Designing a minibinder against a Rothia DUF86 protein

The binder covers a mostly helical surface of a DUF86 domain-containing protein from Rothia. Leucines and aromatic side chains make much of this surface hydrophobic, with glutamates and histidines among them.

Target sequence: MKTPLPYLENALDSGHRLLGFLPPSYDEFMDSDLIQSAVCMRLHELGENLATIRRKFPEFYEMHHAPEWQYLIAMRHIISHGYR

Starting binder, 68 residues: NFVDAFTTPEEKALSPSEQLKVASHKLKGILLAIFDIYKPAKKEAGLAGEITEVDRQQEALRAERDAD

The two are predicted to dock like this:
């Protein structure tokens, strides 16, 4: 039987990678297209894994989801369109 | 961007560096909440003995938060 575990693992991994990319200063963050792209890709991956859980394991999702999960899933779209 | 997505209107009054720290703190909290779901589910699946880098990172993150 398939489980949500790999998707939870991927989401956690993406989040940790995101935190590892954050520089000490906001100016470094805003001035680096490379860092912004890496952070946005990790956020997109995080949301994708939660969306997959929502789609493939709806009962598990309904039992465990929090408002932040829905926000992260929705943010995938905003991130891909909202770059400046 | 990441900072704008994780800060409230009140938090946007903070300095940019403080806003980055707030956004990071919120993401850490989200990851800890996901891990609280993941760890029991992993145990029920009989995979608790498979300690991964994700497990180590999350336990370190929890210890960091608990220490304030």

All structures and outcomes here come from computation, and none has been checked by experiment. Each mutant is made from, and compared with, the best design so far, called the parent. Substitutions are always in the binder, and target residues are identified as such.

1. What do F6Q, S17A and L61A do together? Prediction: They are expected to reduce affinity. In the parent, F6 rests against target L43, L72 and M75, S17 grazes target Y26, and L61 meets target H16. Removing hydrophobic surface is a plausible cause, but the mutant cannot be placed reliably, so its contacts are unknown.

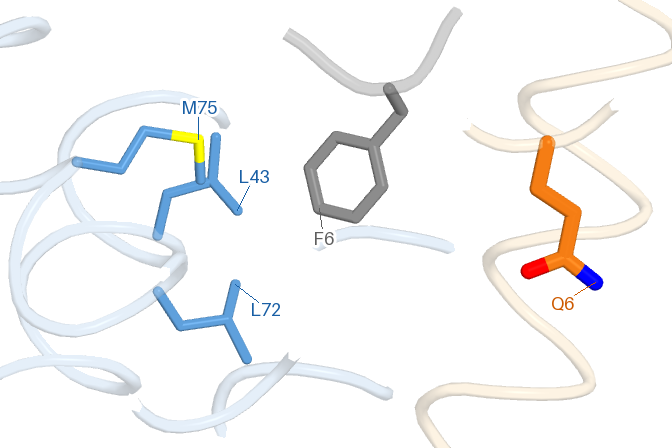
F6Q is overlaid on the parent's pose, with the old side chain gray, the new one orange and target L43, L72 and M75 blue. Each close-up shows one of several predicted models, with close polar atoms joined by dashes; the description keeps to bonds found in a majority of the models.

2. How does the binder fare with P16M and K42F? Prediction: It is predicted to bind far worse. The parent's P16 lies against target Y26, while K42, at the other end of helix 3, just reaches target L5. With no trustworthy model of the mutant complex, neither substitution can be singled out.

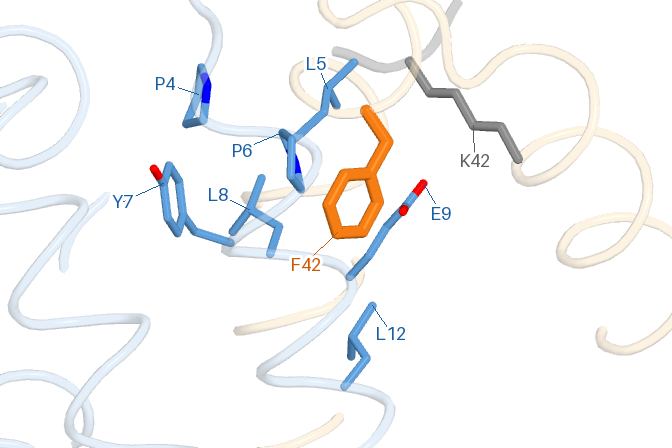
K42F is overlaid on the parent's pose near target L5, L8 and E9.

3. What follows from K43A and V54I? Prediction: Computed binding stays about level. Position 43 has no lasting contact either way. At 54, isoleucine keeps target L12 and exchanges target D13 for E9, so the extra carbon seems only to shift the packing.

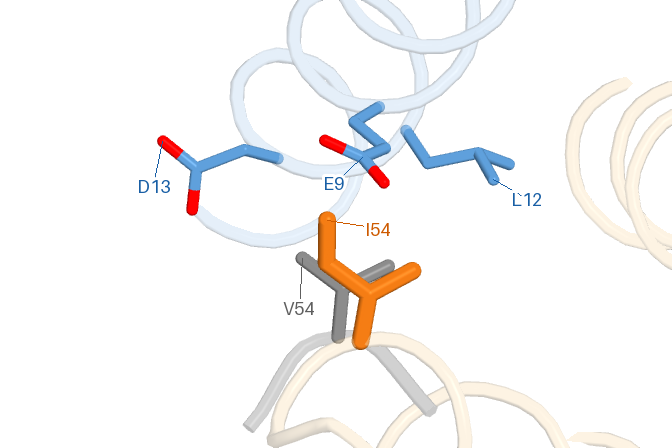
V54I is shown beside target E9, L12 and D13.

4. What if A5L, F6L and I37V are combined? Prediction: Little change in affinity is expected. Leucine at 5 keeps the backbone hydrogen bond to target Y71 and extends to target I78 and Y83. Leucine at 6 gives up the phenylalanine's packing, while V37 retains target F60, H64 and W69. New contacts may offset the lost ones.

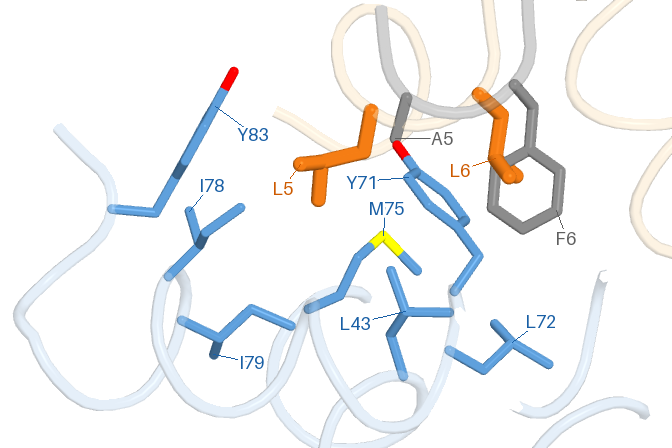
A5L and F6L appear with target L43, Y71, L72, M75, I78 and Y83.

5. What is the effect of S17D, S24K and I30N? Prediction: A large predicted gain makes this mutant the parent. Both serines had only skimmed the surface. Now D17 hydrogen-bonds to the backbone of target Y26, and the long K24 side chain lies against target L22. N30 keeps the isoleucine's partners, target E68 and L72, and binder K42 gains a salt bridge to target E9. The closer engagement at 17 and 24 may explain the gain, though no substitution is tested alone.

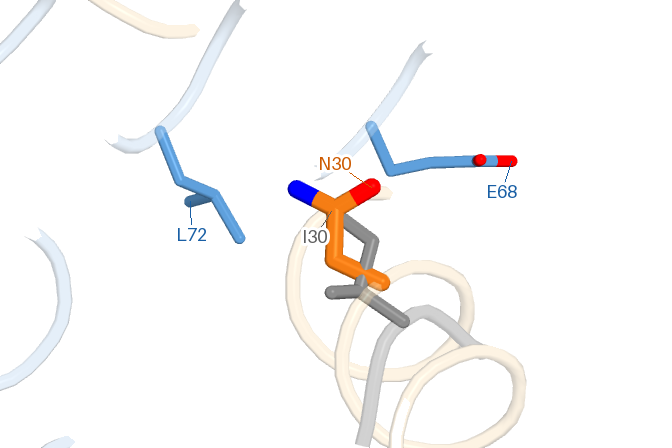
I30N is shown next to target E68 and L72.

6. How do N1I and F2L affect the binder's N-terminus? Prediction: They are expected to hurt badly. Residue 1 moves from target F29 to Y83, and leucine at 2 keeps target L22 but loses L18 and V39. Binder V3 and F6 also shed contacts, suggesting that helix 1 sits less snugly.

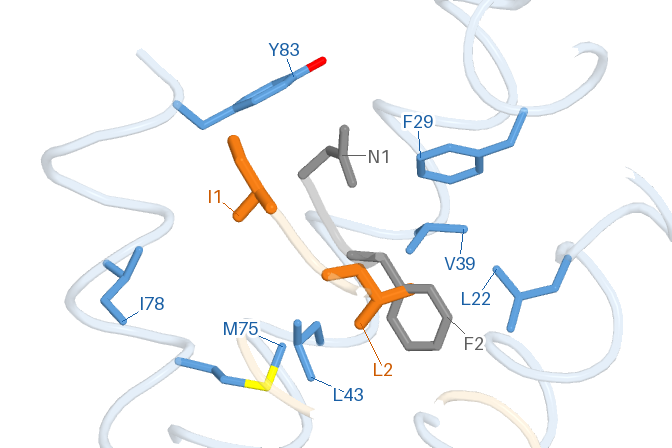
N1I and F2L appear among target L22, F29, V39 and Y83.

7. What happens with A33S and D36P? Prediction: Computed binding goes down sharply. S33 picks up target E68, and position 36 still has no stable partner. Farther along, binder Y38 loses target L12 and binder K42 loses its salt bridge. Proline cannot donate a backbone hydrogen bond and may distort helix 3, although the serine could also contribute.

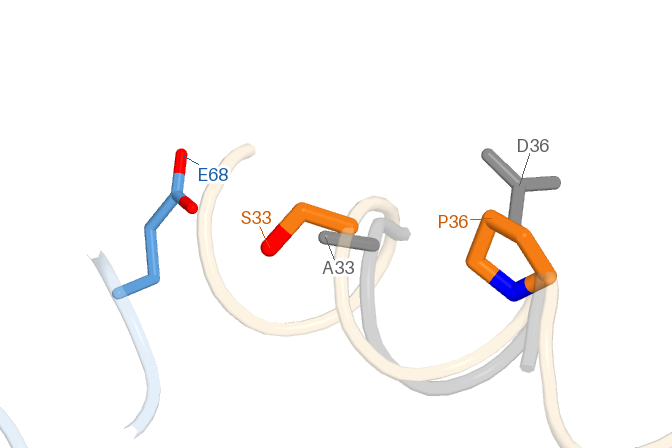
A33S and D36P are shown with target E68.

8. Where do N30I and F35Y leave the design? Prediction: They are expected to enhance affinity, and both are carried forward. The restored I30 meets target E68 and L72, as asparagine did. Y35 keeps the ring's contact with target L12 and adds a hydrogen bond to target H16. That bond, the greasier side chain at 30, or both could be responsible.

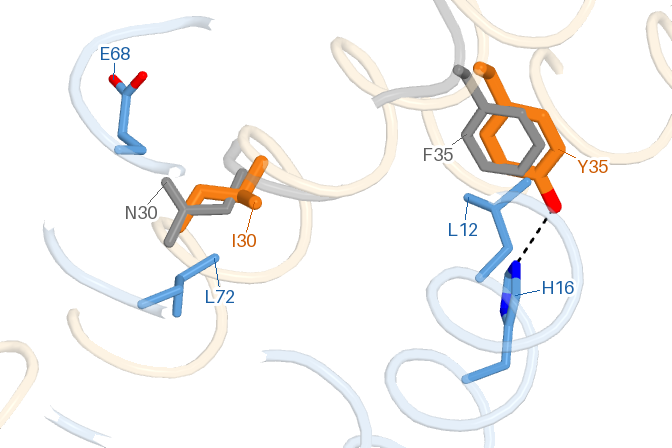
N30I and F35Y appear with target L12, H16, E68 and L72.

9. What comes of A33T and I37A? Prediction: This mutant is predicted to bind better and becomes the parent. Where alanine had no lasting contact, T33 touches target A66 and hydrogen-bonds to target W69. A37 still meets target F60, H64 and W69, while binder I34, P40 and A41 gain target L50, H64 and L5, respectively. Together, the substitutions may let helix 3 settle closer.

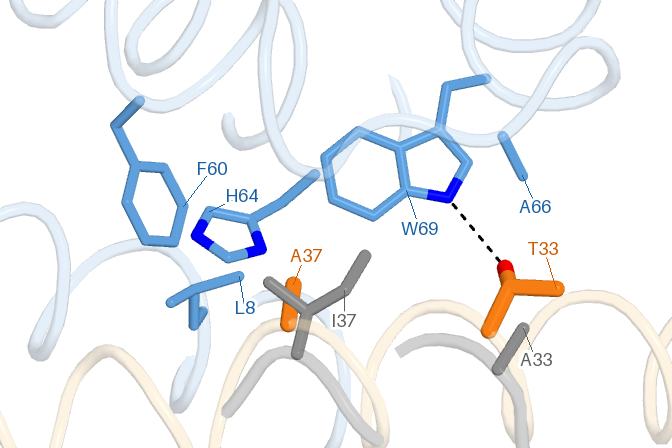
A33T and I37A are shown against target F60, H64, A66 and W69.

10. How does a mutant with F6D and I30L compare? Prediction: Computed binding goes down. L30 keeps target E68 and L72, but D6 leaves the patch formed by target L43, L72 and M75, and binder N1 and F2 lose contacts too. A carboxylate is probably a poor match for that hydrophobic surface.

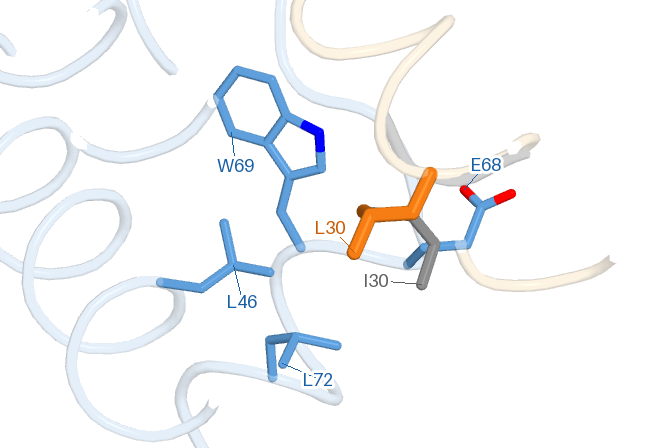
I30L is shown near target L46, E68, W69 and L72.

11. What about F6R, L47A and L61F? Prediction: The result is a large predicted loss. R6 only brushes target Y71 and M75, and binder N1 and F2 again lose packing. A47 drops a faint contact with target L5, while F61 keeps target H16 and adds L19. Trading the ring at 6 for a charge is the likeliest cause.

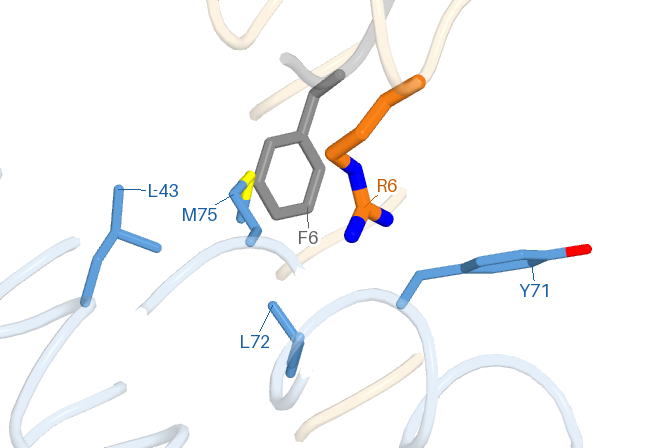
F6R appears beside target L43, Y71, L72 and M75.

12. How do A5M, L20R and I34L play out? Prediction: They are expected to hurt. M5 adds target Y83, but R20 loosens the contact with target S25, and L34 exchanges target L50 for A11. Binder N1 and V3 also lose their hold on target F29, so poorer packing in either region may be the reason.

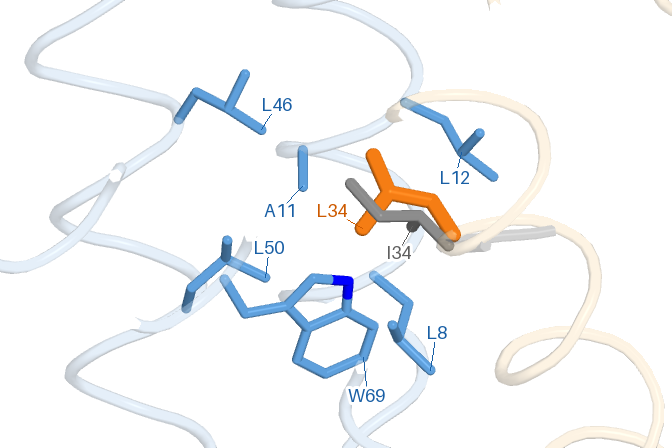
I34L is shown among target A11, L12, L50 and W69.

13. What do L27I and D68E bring? Prediction: Modelled affinity is essentially unchanged. Isoleucine covers target L18 and L19 as leucine did, and the binder's last residue has no stable contact in either form. Both substitutions preserve the original chemistry.

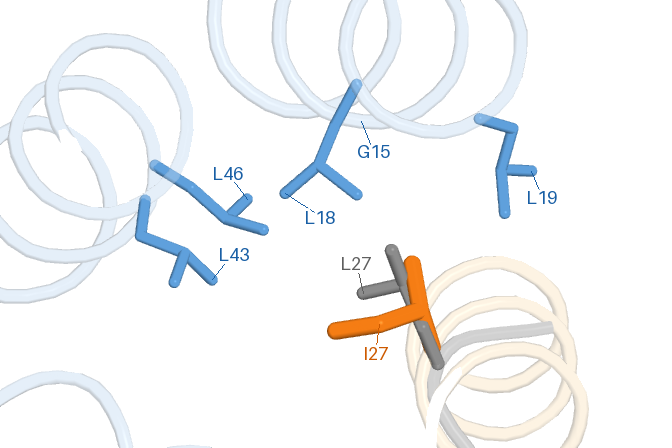
L27I appears with target G15, L18 and L19.

14. What results from A5V and P16V? Prediction: The mutant is predicted to bind about as well as the parent. V5 keeps target M75 and the backbone hydrogen bond to target Y71, and V16 still lies against target Y26. A small hydrophobic side chain seems sufficient at both sites.

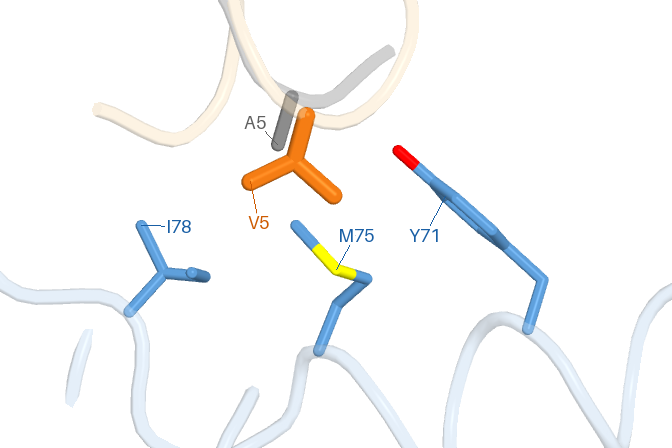
A5V is shown beside target Y71, M75 and I78.

15. How does the design respond to A5L, K28E and K42L? Prediction: Computed binding hardly moves. Leucine at 5 again reaches target I78 and Y83, and E28 stays on target L19 despite the reversed charge. L42 keeps target L5 but cannot form the salt bridge to target E9, which appears dispensable in this combination.

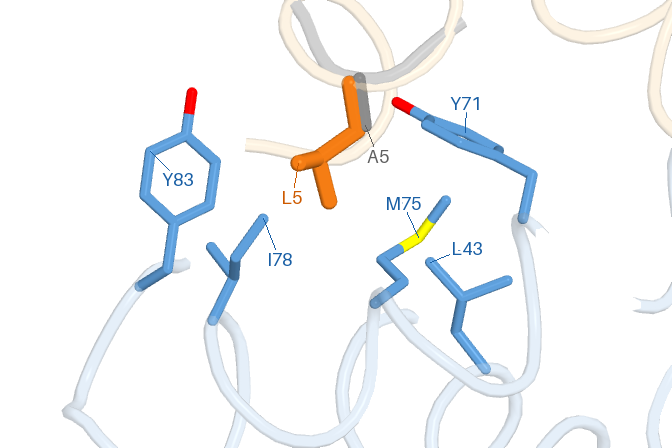
A5L appears with target Y71, M75, I78 and Y83.

16. What happens when K24A, L27F and P40V come together? Prediction: They are expected neither to help nor to hurt. A24 largely withdraws from target L19 and L22, while F27 keeps target L18 and L19 and adds G15, L43 and L46. V40 meets target H64 as proline did. The ring's wider reach may balance the shorter side chain at 24.

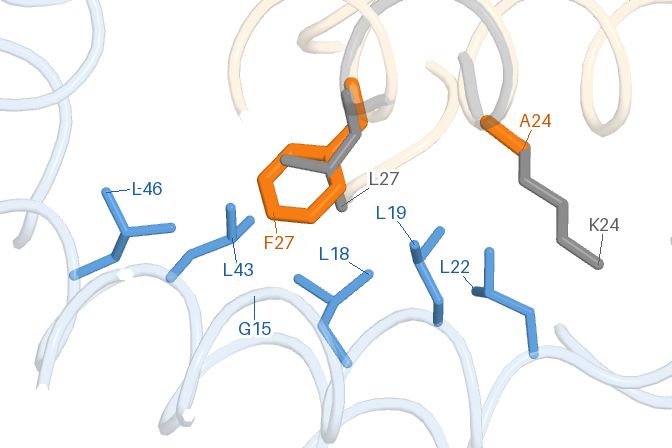
K24A and L27F are shown with target G15, L18, L19, L22, L43 and L46.

The best design overall is mutant 9, which is predicted to bind far better than the start. It carries S17D, S24K, A33T, F35Y and I37A, with position 30 back at isoleucine.

Final sequence: NFVDAFTTPEEKALSPDEQLKVAKHKLKGILLTIYDAYKPAKKEAGLAGEITEVDRQQEALRAERDAD

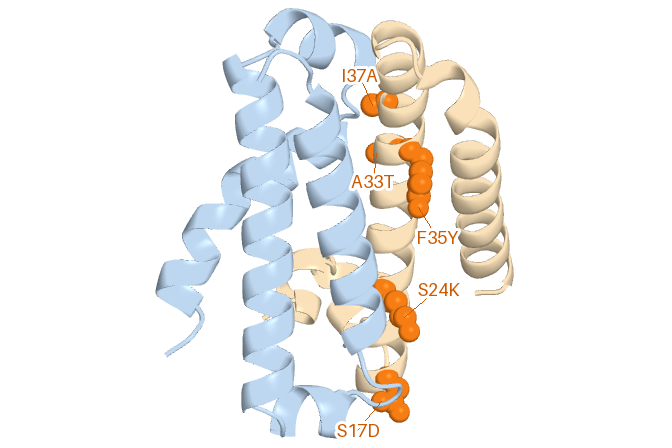
The final complex shows the target in pale blue and the binder in pale orange, with side chains that differ from the start as orange spheres.

What does this target want from a binder? The predictions favor hydrophobic packing from helices 1 and 3, supported by hydrogen bonds, although the grouped substitutions leave each residue's share uncertain. In helix 1, they favor F2 against target L18, L22 and V39, and F6 against target L43, L72 and M75. In helix 3, they favor hydrophobic side chains at 27, 30 and 34, a long one at 24 and a small one at 37 paired with T33. The preferred hydrogen bonds run from binder D17, T33, Y35 and Y38 to the target's Y26 backbone, W69, H16 and E9, respectively.

Binder positions 5 and 27 accept several hydrophobic shapes with little predicted change. The models argue against polar or charged residues at 6, replacing N1 and F2 together with aliphatic residues, and proline in the middle of helix 3.